# Side-chain chemistry at the interface between a nanobody and an antibiotic biosynthesis monooxygenase

## The starting design

The target was an antibiotic biosynthesis monooxygenase from Xanthomonadales, and the binder was a nanobody of 126 residues. The structures and binding effects described here were computed, not measured. Both chains are numbered sequentially as shown, not by an antibody scheme.

Target sequence: MSAGDAGIGLVVLYRWRLRPGAEDAFVQAWREITETLLRHGSFGSRLHRGDDGLWYGYAQWPDAATRAAATAAGAVDPALFARMSACIEASFPEIALAPVADLLRLPHNPTPG

Starting binder sequence: QVQLQESGGGLVAAGGSLRLSCAASGNTFVINADGWYRQAPGKERELVASIFFMGFGYYADSVKGRFTISRDNAKNTVYLAMASLKPEDTAVYYCAASTTPRPTGGFLQEEDYKYWGQGTQVTVSS

This is the structural model for those sequences.
Amino acid sequence: MSAGDAGIGLVVLYRWRLRPGAEDAFVQAWREITETLLRHGSFGSRLHRGDDGLWYGYAQWPDAATRAAATAAGAVDPALFARMSACIEASFPEIALAPVADLLRLPHNPTPG
Amino acid sequence: QVQLQESGGGLVAAGGSLRLSCAASGNTFVINADGWYRQAPGKERELVASIFFMGFGYYADSVKGRFTISRDNAKNTVYLAMASLKPEDTAVYYCAASTTPRPTGGFLQEEDYKYWGQGTQVTVSS
């Protein structure tokens, strides 16, 4: 299935360097922000720790207009933004990606017994 | 190191629209946050709008719903789209940038912005 068949029109890649010791707080704030964005049309995101010492966020949206509406109106509570911001030593320019192909598979999940 | 240049100011009738641009150049372009400030004659400079990582925009109450801040990372440019302009929006508009977040988090204060443009005049006639 192509990414276009799944309705994903925009992917955004984020890169951060976190303040040492702030990783758990960052993940918690990131979860809360992601939950807010899911209520505003996001298709969710994944957060990764890179072996280069940076942290990477991969976020999916139906399109750029939906993303712009969710972020421009201050939908994320300023206090929550402040909690996430406090964890960041450096934030690098985001990269917008146009989906081309999608062959991701979920790992096998055994049925609970 | 970072040089900021505003453009797009001018004279416009009340109810009209303008779009300001702030192009960044220099040795390093890792920008943590951008802001637009304005200063009317005889008044203190005040924050108009900020844009942070992930594209979150925040606005002064006086412009909320009328102004929109945005960033084009490919052009290293920040915009302020101003609609429904009022005479009280008349001011010199400055863009500002910070390359580091506050260690304590939260919104940047004016002193946290280390790089400033020269300003562009916006005049809204009645």

In the starting model, the binder's CDR2 supplied most of the contact. F52 and F53 lay against the target's F81, and F53 also reached M84, S85, I88 and S91. M54 met Y14, W16 and M84, and its backbone hydrogen-bonded to R67. F56 filled an apolar patch of I33, L37, T71, V76 and F81. G57 shared a backbone-to-backbone hydrogen bond with T71, while Y58 touched P78 and F81 and hydrogen-bonded to the backbone of V76. From CDR3, P101 met I88 and E89, and F107 met P78.

Each design below was compared with the incumbent, which it replaced only if predicted to be better.

## F to Y at position 56, F to L at position 107

The first design altered two aromatic contacts: F56, in its apolar patch, and F107, against P78 of the target. Due to this pair of mutations, the predicted interaction was severely undermined. The model no longer placed the binder confidently. The tyrosine hydroxyl probably sat poorly among apolar side chains, though the share of F107L is unknown.

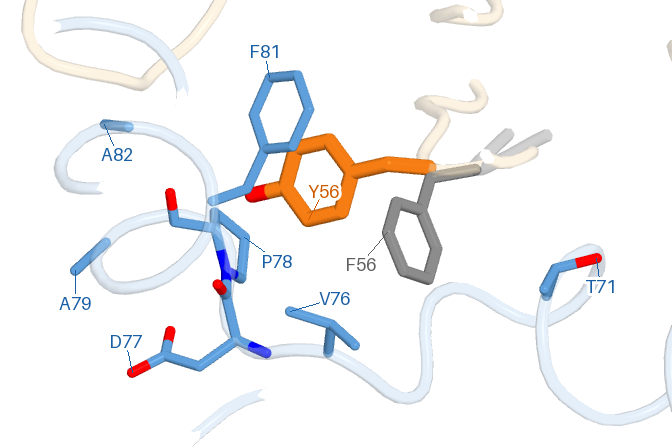
F56Y laid onto the earlier design's pose, near T71, V76, P78 and F81; old side chain gray, new one orange, target residues blue. Dashes in these pictures mark polar contacts in a single prediction; the text counts only contacts that most of the models share.

## F to P at position 53, G to D at position 106

F53 made broad contact from F81 to S91 of the target, and G106 only brushed F81 and A82. The predicted affinity flag for the two mutations pointed steeply down, and no reliable placement was left to inspect. Proline is smaller than phenylalanine and not aromatic, so it could hardly replace that contact; a charge at 106, near apolar F81, may also have hurt.

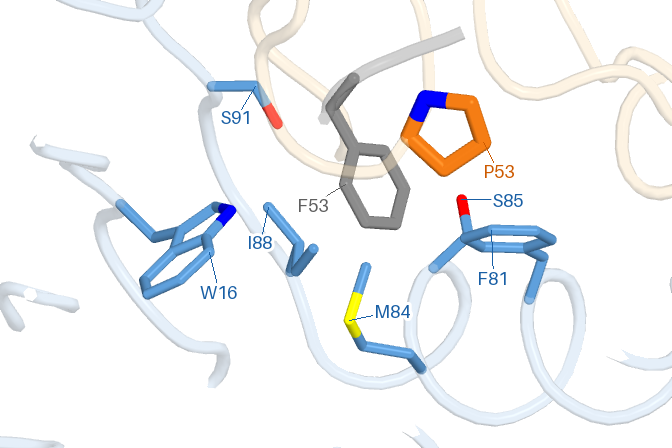
F53P, with target residues W16, F81, M84, S85, I88 and S91.

## F to N at position 56, F to P at position 107

The same two phenylalanines changed again, F56 to a polar amide and F107 to proline. With both mutations, the binder's predicted hold on the target loosened greatly, and its position became uncertain. Asparagine is small and polar, a likely mismatch for the patch around I33, L37 and V76.

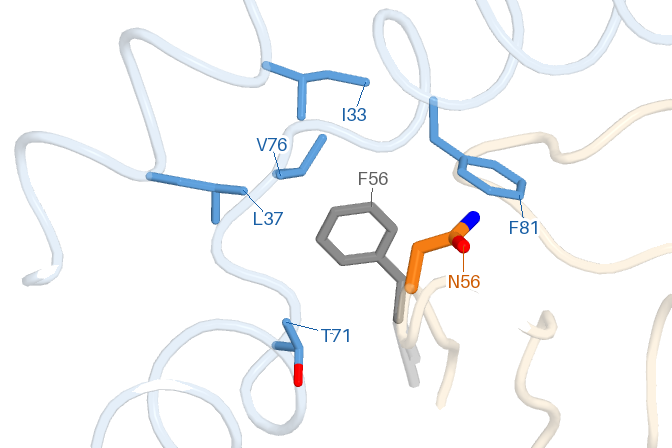
F56N laid onto the earlier design's pose, with target residues I33, L37, T71, V76 and F81.

## F to Y at position 53, F to L at position 56

Here F53 gained a hydroxyl, and F56 gave way to an aliphatic side chain. The thing to know about this pair is that it was predicted to weaken the interaction with the target substantially. The model offered no dependable contacts for either residue. Leucine is itself apolar, so polarity cannot explain a fault at 56, and the two mutations cannot be separated.

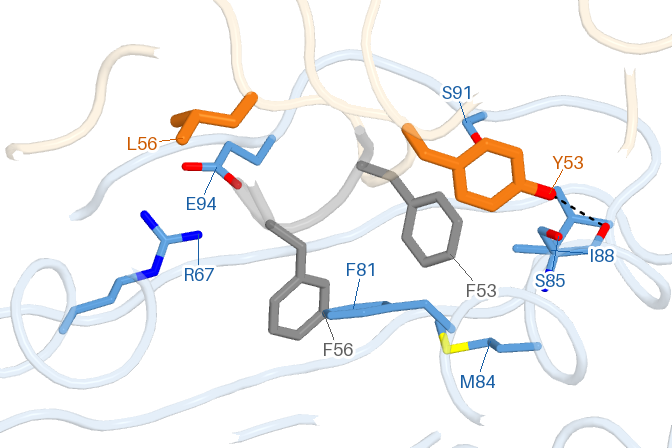
F53Y and F56L, with target residues including F81, M84, S85, I88 and S91.

## G to L at position 55, R to Q at position 102

G55 lay lightly against R67, T71 and E94 of the target, and R102 grazed R19 and S85. Per the model, the two mutations together probably lowered affinity by a large margin, with the binding position lost. Leucine offers nothing to the charges of R67 and E94, which may have counted against it.

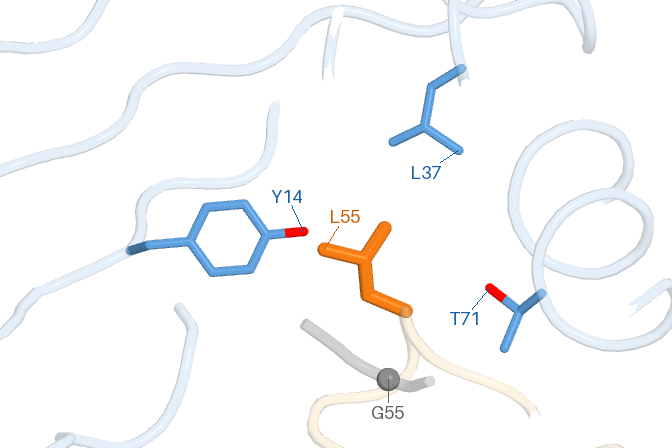
G55L, with target residues Y14, L37 and T71.

## G to A at position 55, P to A at position 101

Both changes were small: a methyl group added at 55, and the proline that met I88 and E89 trimmed to alanine. Due to these mutations, the predicted interaction was nonetheless badly undermined, and the pose could not be trusted. Alanine at 101 offers less apolar surface to I88, but the contacts do not show which change mattered.

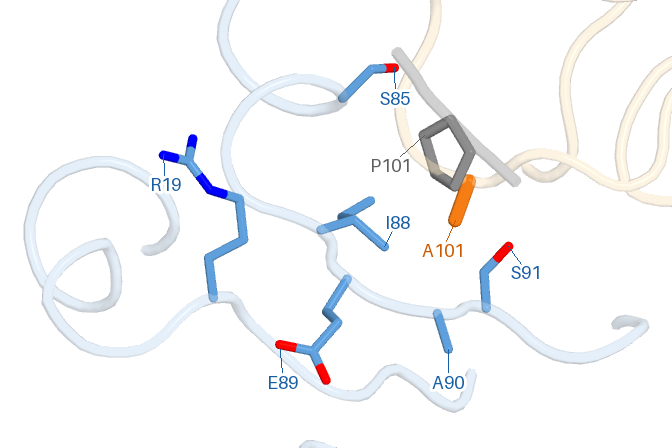
P101A, with target residues R19, S85, I88, E89, A90 and S91.

## F to S at position 29, G to Y at position 55, Y to L at position 58

F29 in CDR1 lightly touched P93 of the target, G55 sat near R67, and Y58 combined contact with P78 and F81 with its hydrogen bond to the backbone of V76. The affinity flag for the triple mutation was predicted to be sharply down, and the binder had no settled position. Leucine at 58 gave up both the aromatic ring and the hydrogen bond, a possible cause among three.

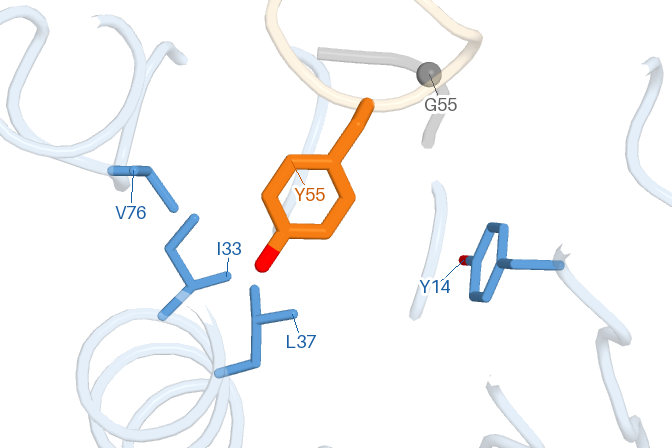
G55Y laid onto the earlier design's pose, with target residues Y14, I33, L37 and V76.

## P to L at position 103, G to D at position 105

P103 had slight contact with R19 and A86 of the target, and G105 with A82. With these mutations, the predicted hold of the binder was essentially unchanged, so the incumbent stayed. The pose shifted: L103 now met P78, A79 and A82, while D105 found no stable partner. M54 exchanged W16 for F81, and P101 exchanged I88 and E89 for S85. The apolar gain at 103 was probably offset by these losses.

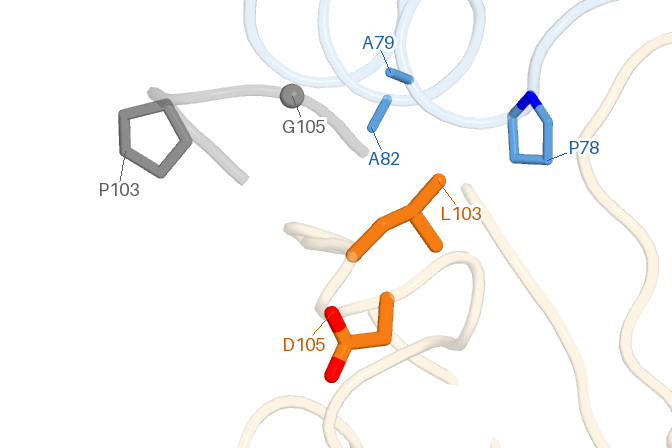
P103L and G105D, with the old binder laid onto the new pose and target residues P78, A79 and A82.

## G to Q at position 55, R to Y at position 102

Position 55 received a longer polar side chain, and R102, near R19 and S85 of the target, became aromatic and neutral. The thing to know about this pair is that the model expected it to weaken the interaction with the target heavily. No trustworthy contacts remained, so the cause stays open.

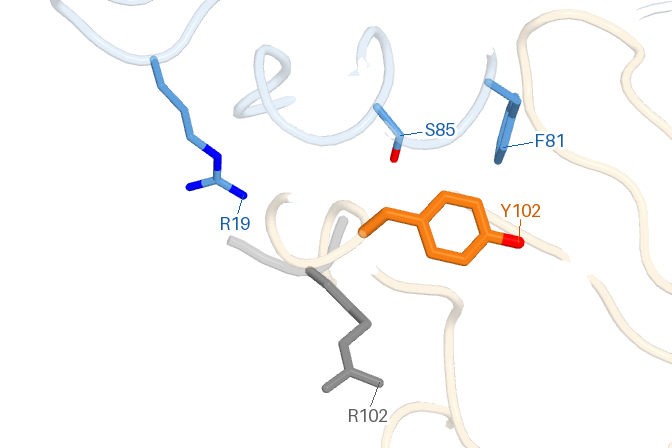
R102Y laid onto the earlier design's pose, with target residues R19, F81 and S85.

## F to V at position 52, G to N at position 57

F52 lay on F81 of the target, and G57 held its backbone hydrogen bond with T71. Per the model, this pair probably lowered affinity by a wide margin, and the placement fell apart. Valine has less surface than phenylalanine to set against F81, while asparagine brought a side chain where glycine had none; either may have contributed.

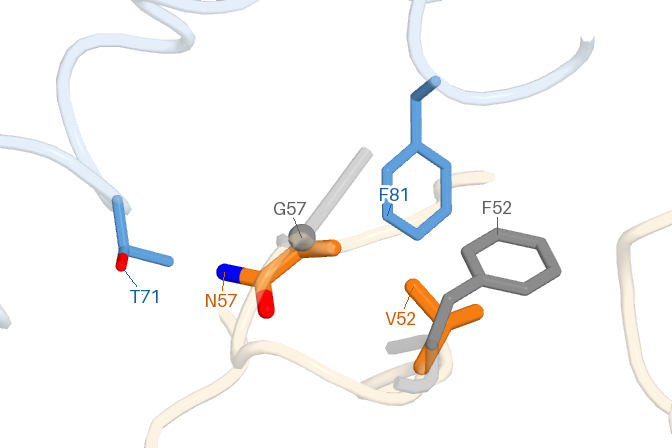
G57N and F52V, with target residues T71 and F81.

## F to W at position 52, Y to D at position 59

F52 was now enlarged rather than reduced, and Y59, which skimmed A72 of the target, became acidic. Due to the two mutations, the predicted interaction was again strongly undermined, without a usable pose. An acid beside alanine gains no partner for its charge, a plausible handicap, though W52 may share the blame.

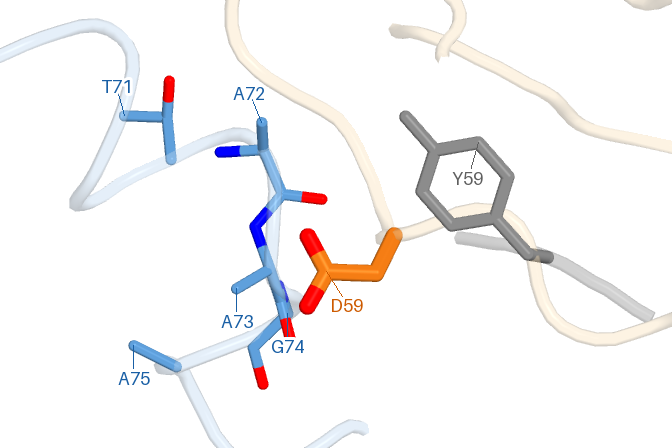
Y59D laid onto the earlier design's pose, with target residues T71, A72, A73, G74 and A75.

## Y to F at position 58, P to V at position 101

Y58 touched P78 and F81 and hydrogen-bonded to the backbone of V76; P101 met I88 and E89. The predicted affinity flag for this pair was up, and the design became the incumbent, carrying F58 and V101 forward. F58 kept P78 and F81 without the hydrogen bond, and V101 kept I88 but not E89. Elsewhere, Y59 gained contact with A72 and a hydrogen bond to its backbone, and framework N73 hydrogen-bonded to E94. Apolar side chains evidently suited these surfaces in the model.

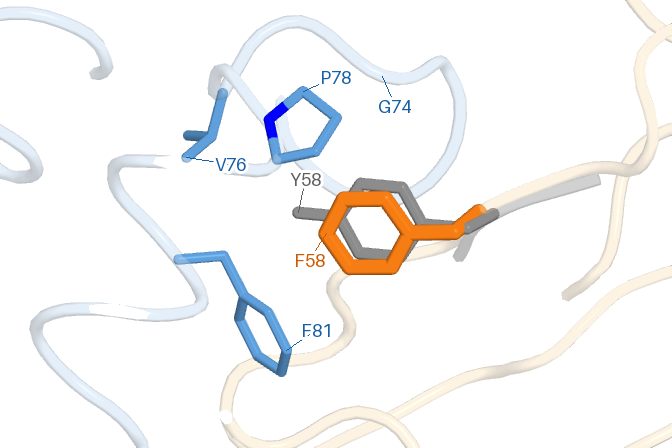
Y58F, with target residues G74, V76, P78 and F81.

## F to R at position 29, F to Y at position 56, G to R at position 106

F29 lightly touched P93 of the target, F56 still filled its patch, and G106 brushed F81 and S85. With this triple mutation, the predicted hold on the target loosened drastically. R29 still grazed P93, but R106 had no lasting contact, and Y56 met only P78 and F81. The pose shifted, costing F53 its contact with S85, and M54 both W16 and the backbone hydrogen bond to R67. The hydroxyl at 56 again looks ill suited to an apolar patch, though three changes were made.

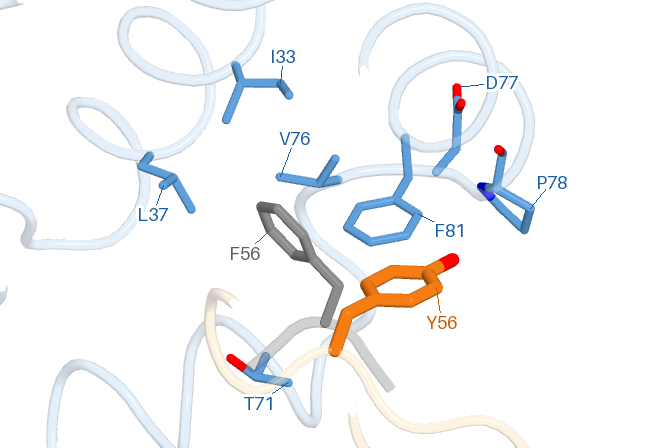
F56Y, with target residues I33, L37, T71, V76, D77, P78 and F81.

## F to I at position 56, Y to F at position 59

F56 became a smaller aliphatic residue, and Y59 lost the hydroxyl that hydrogen-bonded to the backbone of A72. The thing to know about this pair is that it was predicted to leave the interaction with the target about as it was; the incumbent was kept. I56 held V76 and F81 but released I33, L37 and T71, while F59 spread over A72, A73 and G74. R102 also came near the like charge of R19. Isoleucine is apolar, which may be why the patch tolerated it.

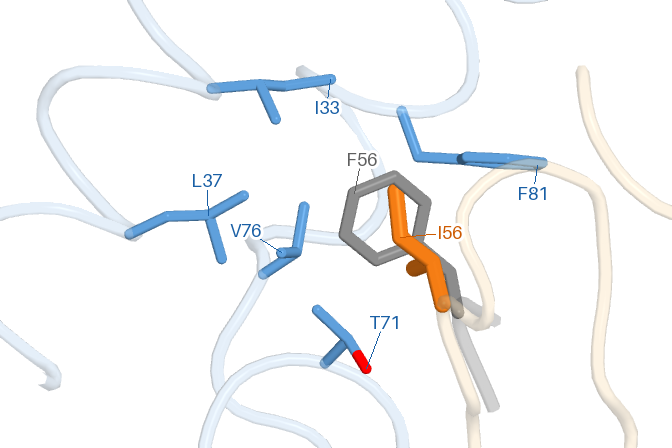
F56I, with target residues I33, L37, T71, V76 and F81.

## F to Y at position 56, F to D at position 107

Tyrosine returned at 56, this time with an acid replacing F107, which lay on P78 and F81 of the target. Per the model, the pair probably lowered affinity severely, and no firm placement survived. A charge facing P78 and F81 is a likely mismatch, as is the hydroxyl at 56.

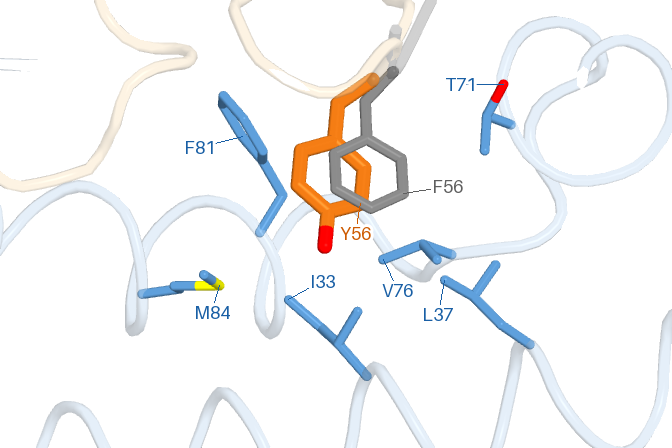
F56Y laid onto the earlier design's pose, with target residues I33, L37, T71, V76, F81 and M84.

## F to I at position 53, G to D at position 55, F to I at position 56

F53 met F81, M84, S85 and I88 of the target, G55 made a backbone hydrogen bond to T71, and F56 occupied its usual patch. Due to this triple mutation, the predicted interaction was reinforced, and I53, D55 and I56 passed into the new incumbent. Both isoleucines made narrower contact, I53 with F81 alone and I56 with V76 and F81, and M54 lost its backbone hydrogen bond to R67. D55, however, formed a salt bridge with R67 and kept the bond to T71, despite the like charge of E94 nearby. That pairing of opposite charges probably helped.

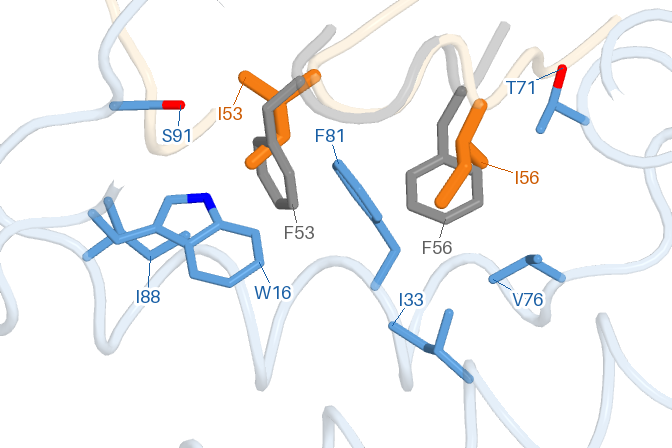
F53I and F56I, with target residues W16, I33, T71, V76, F81, I88 and S91.

## I to R at position 56, Y to W at position 59

I56 lay on V76 and F81 of the target, and Y59 on A72, with a hydrogen bond to its backbone. The predicted affinity flag for the two mutations was far down, and the binder's position was no longer clear. A positive charge is poorly matched to V76 and F81, the likelier problem, although W59 also gave up the tyrosine hydroxyl.

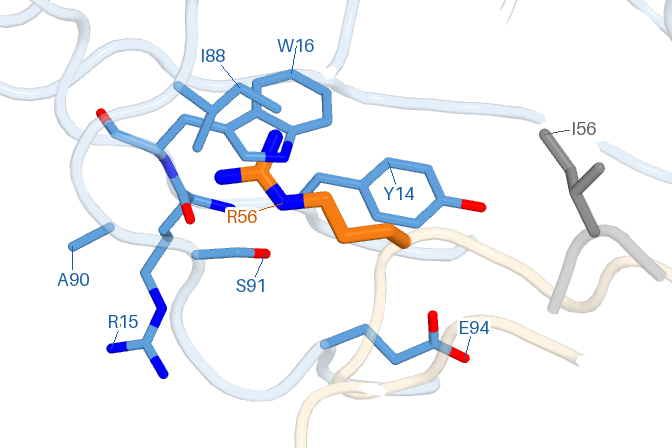
I56R laid onto the earlier design's pose, with target residues including Y14, R15, W16, I88 and E94.

## D to W at position 55, F to Y at position 107

D55 held the salt bridge with R67 of the target, and F107 touched P78. With these mutations, the predicted hold of the binder loosened markedly, and no convincing pose emerged. Tryptophan carries no charge to pair with R67, a probable part of the loss.

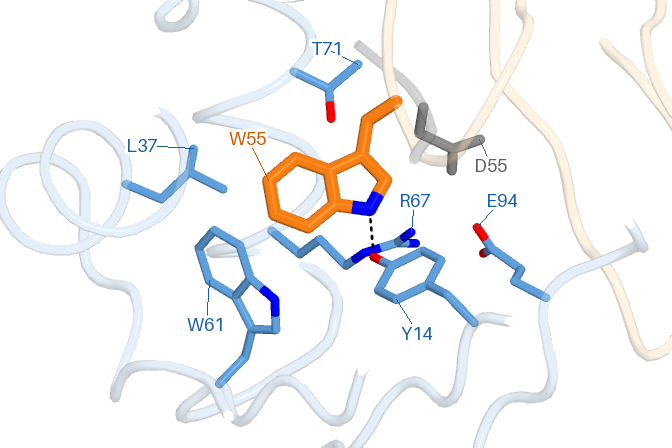
D55W, with target residues Y14, L37, W61, R67, T71 and E94.

## F to D at position 29, P to V at position 103

In the incumbent, F29 had no lasting contact, and P103 only skimmed S85 of the target. The thing to know about this pair is that it was predicted to strengthen the interaction with the target, and D29 and V103 were both kept. D29 now lay against P93. V103 reached F81 and A82, and its backbone hydrogen-bonded to S85. The added apolar contact at 103 is a likely contributor; the benefit of an acid beside P93 is less obvious.

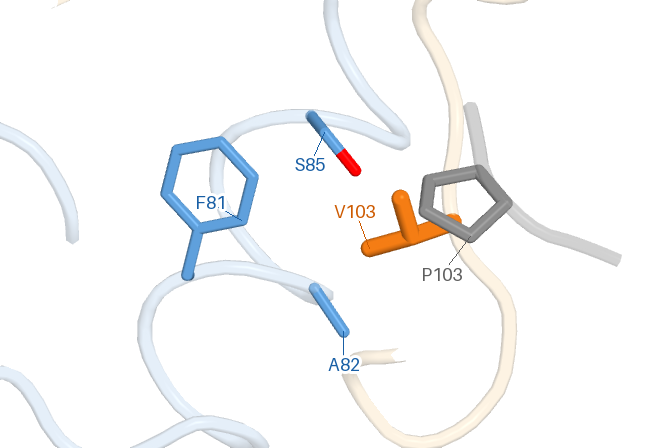
P103V, with target residues F81, A82 and S85.

## The final design

This last design was the best overall, predicted to be far better than the start, with a confidently modelled interface.

Final binder sequence: QVQLQESGGGLVAAGGSLRLSCAASGNTDVINADGWYRQAPGKERELVASIFIMDIGFYADSVKGRFTISRDNAKNTVYLAMASLKPEDTAVYYCAASTTVRVTGGFLQEEDYKYWGQGTQVTVSS

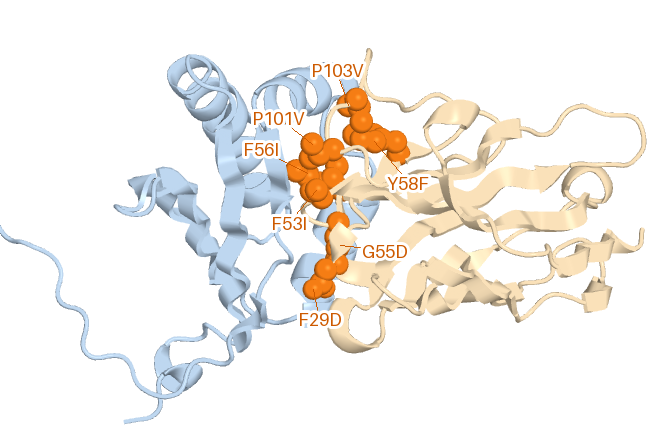
The whole final complex, with the target pale blue, the binder pale orange, and side chains that differ from the start as orange spheres.

## What this target wants from a binder

The predictions favor an apolar CDR2 centered on the target's F81, with one well-placed acid. Position 56 needs an apolar side chain facing V76 and F81. Isoleucine was tolerated or better, whereas tyrosine, asparagine and arginine appeared only in much poorer designs; leucine did too, but alongside F53Y. Position 58 favors phenylalanine against P78 and F81, and position 53 accepted isoleucine. F52 is best left alone, since both valine and tryptophan accompanied large losses, as is G57, tried only once. M54, never changed, kept its contacts with Y14 and M84 in the final model.

At position 55, aspartate can pair with R67. Leucine, alanine, tyrosine, glutamine and tryptophan all occurred in designs predicted to be far worse, though always with other mutations. Y59 is worth keeping for its hydrogen bond to the backbone of A72, although phenylalanine was tolerated.

In CDR3, valine suits position 101 against I88 and position 103 against F81 and A82. R102 is better retained: despite the like charge of R19, it contacts S85 and A86 and hydrogen-bonds to the backbone of I88. Every replacement of F107 coincided with a large loss, but never alone, so caution there is sensible rather than proven. Above all, the predictions advise against placing polar or charged groups on the apolar surface around V76, P78 and F81, and favor reserving an acid for R67.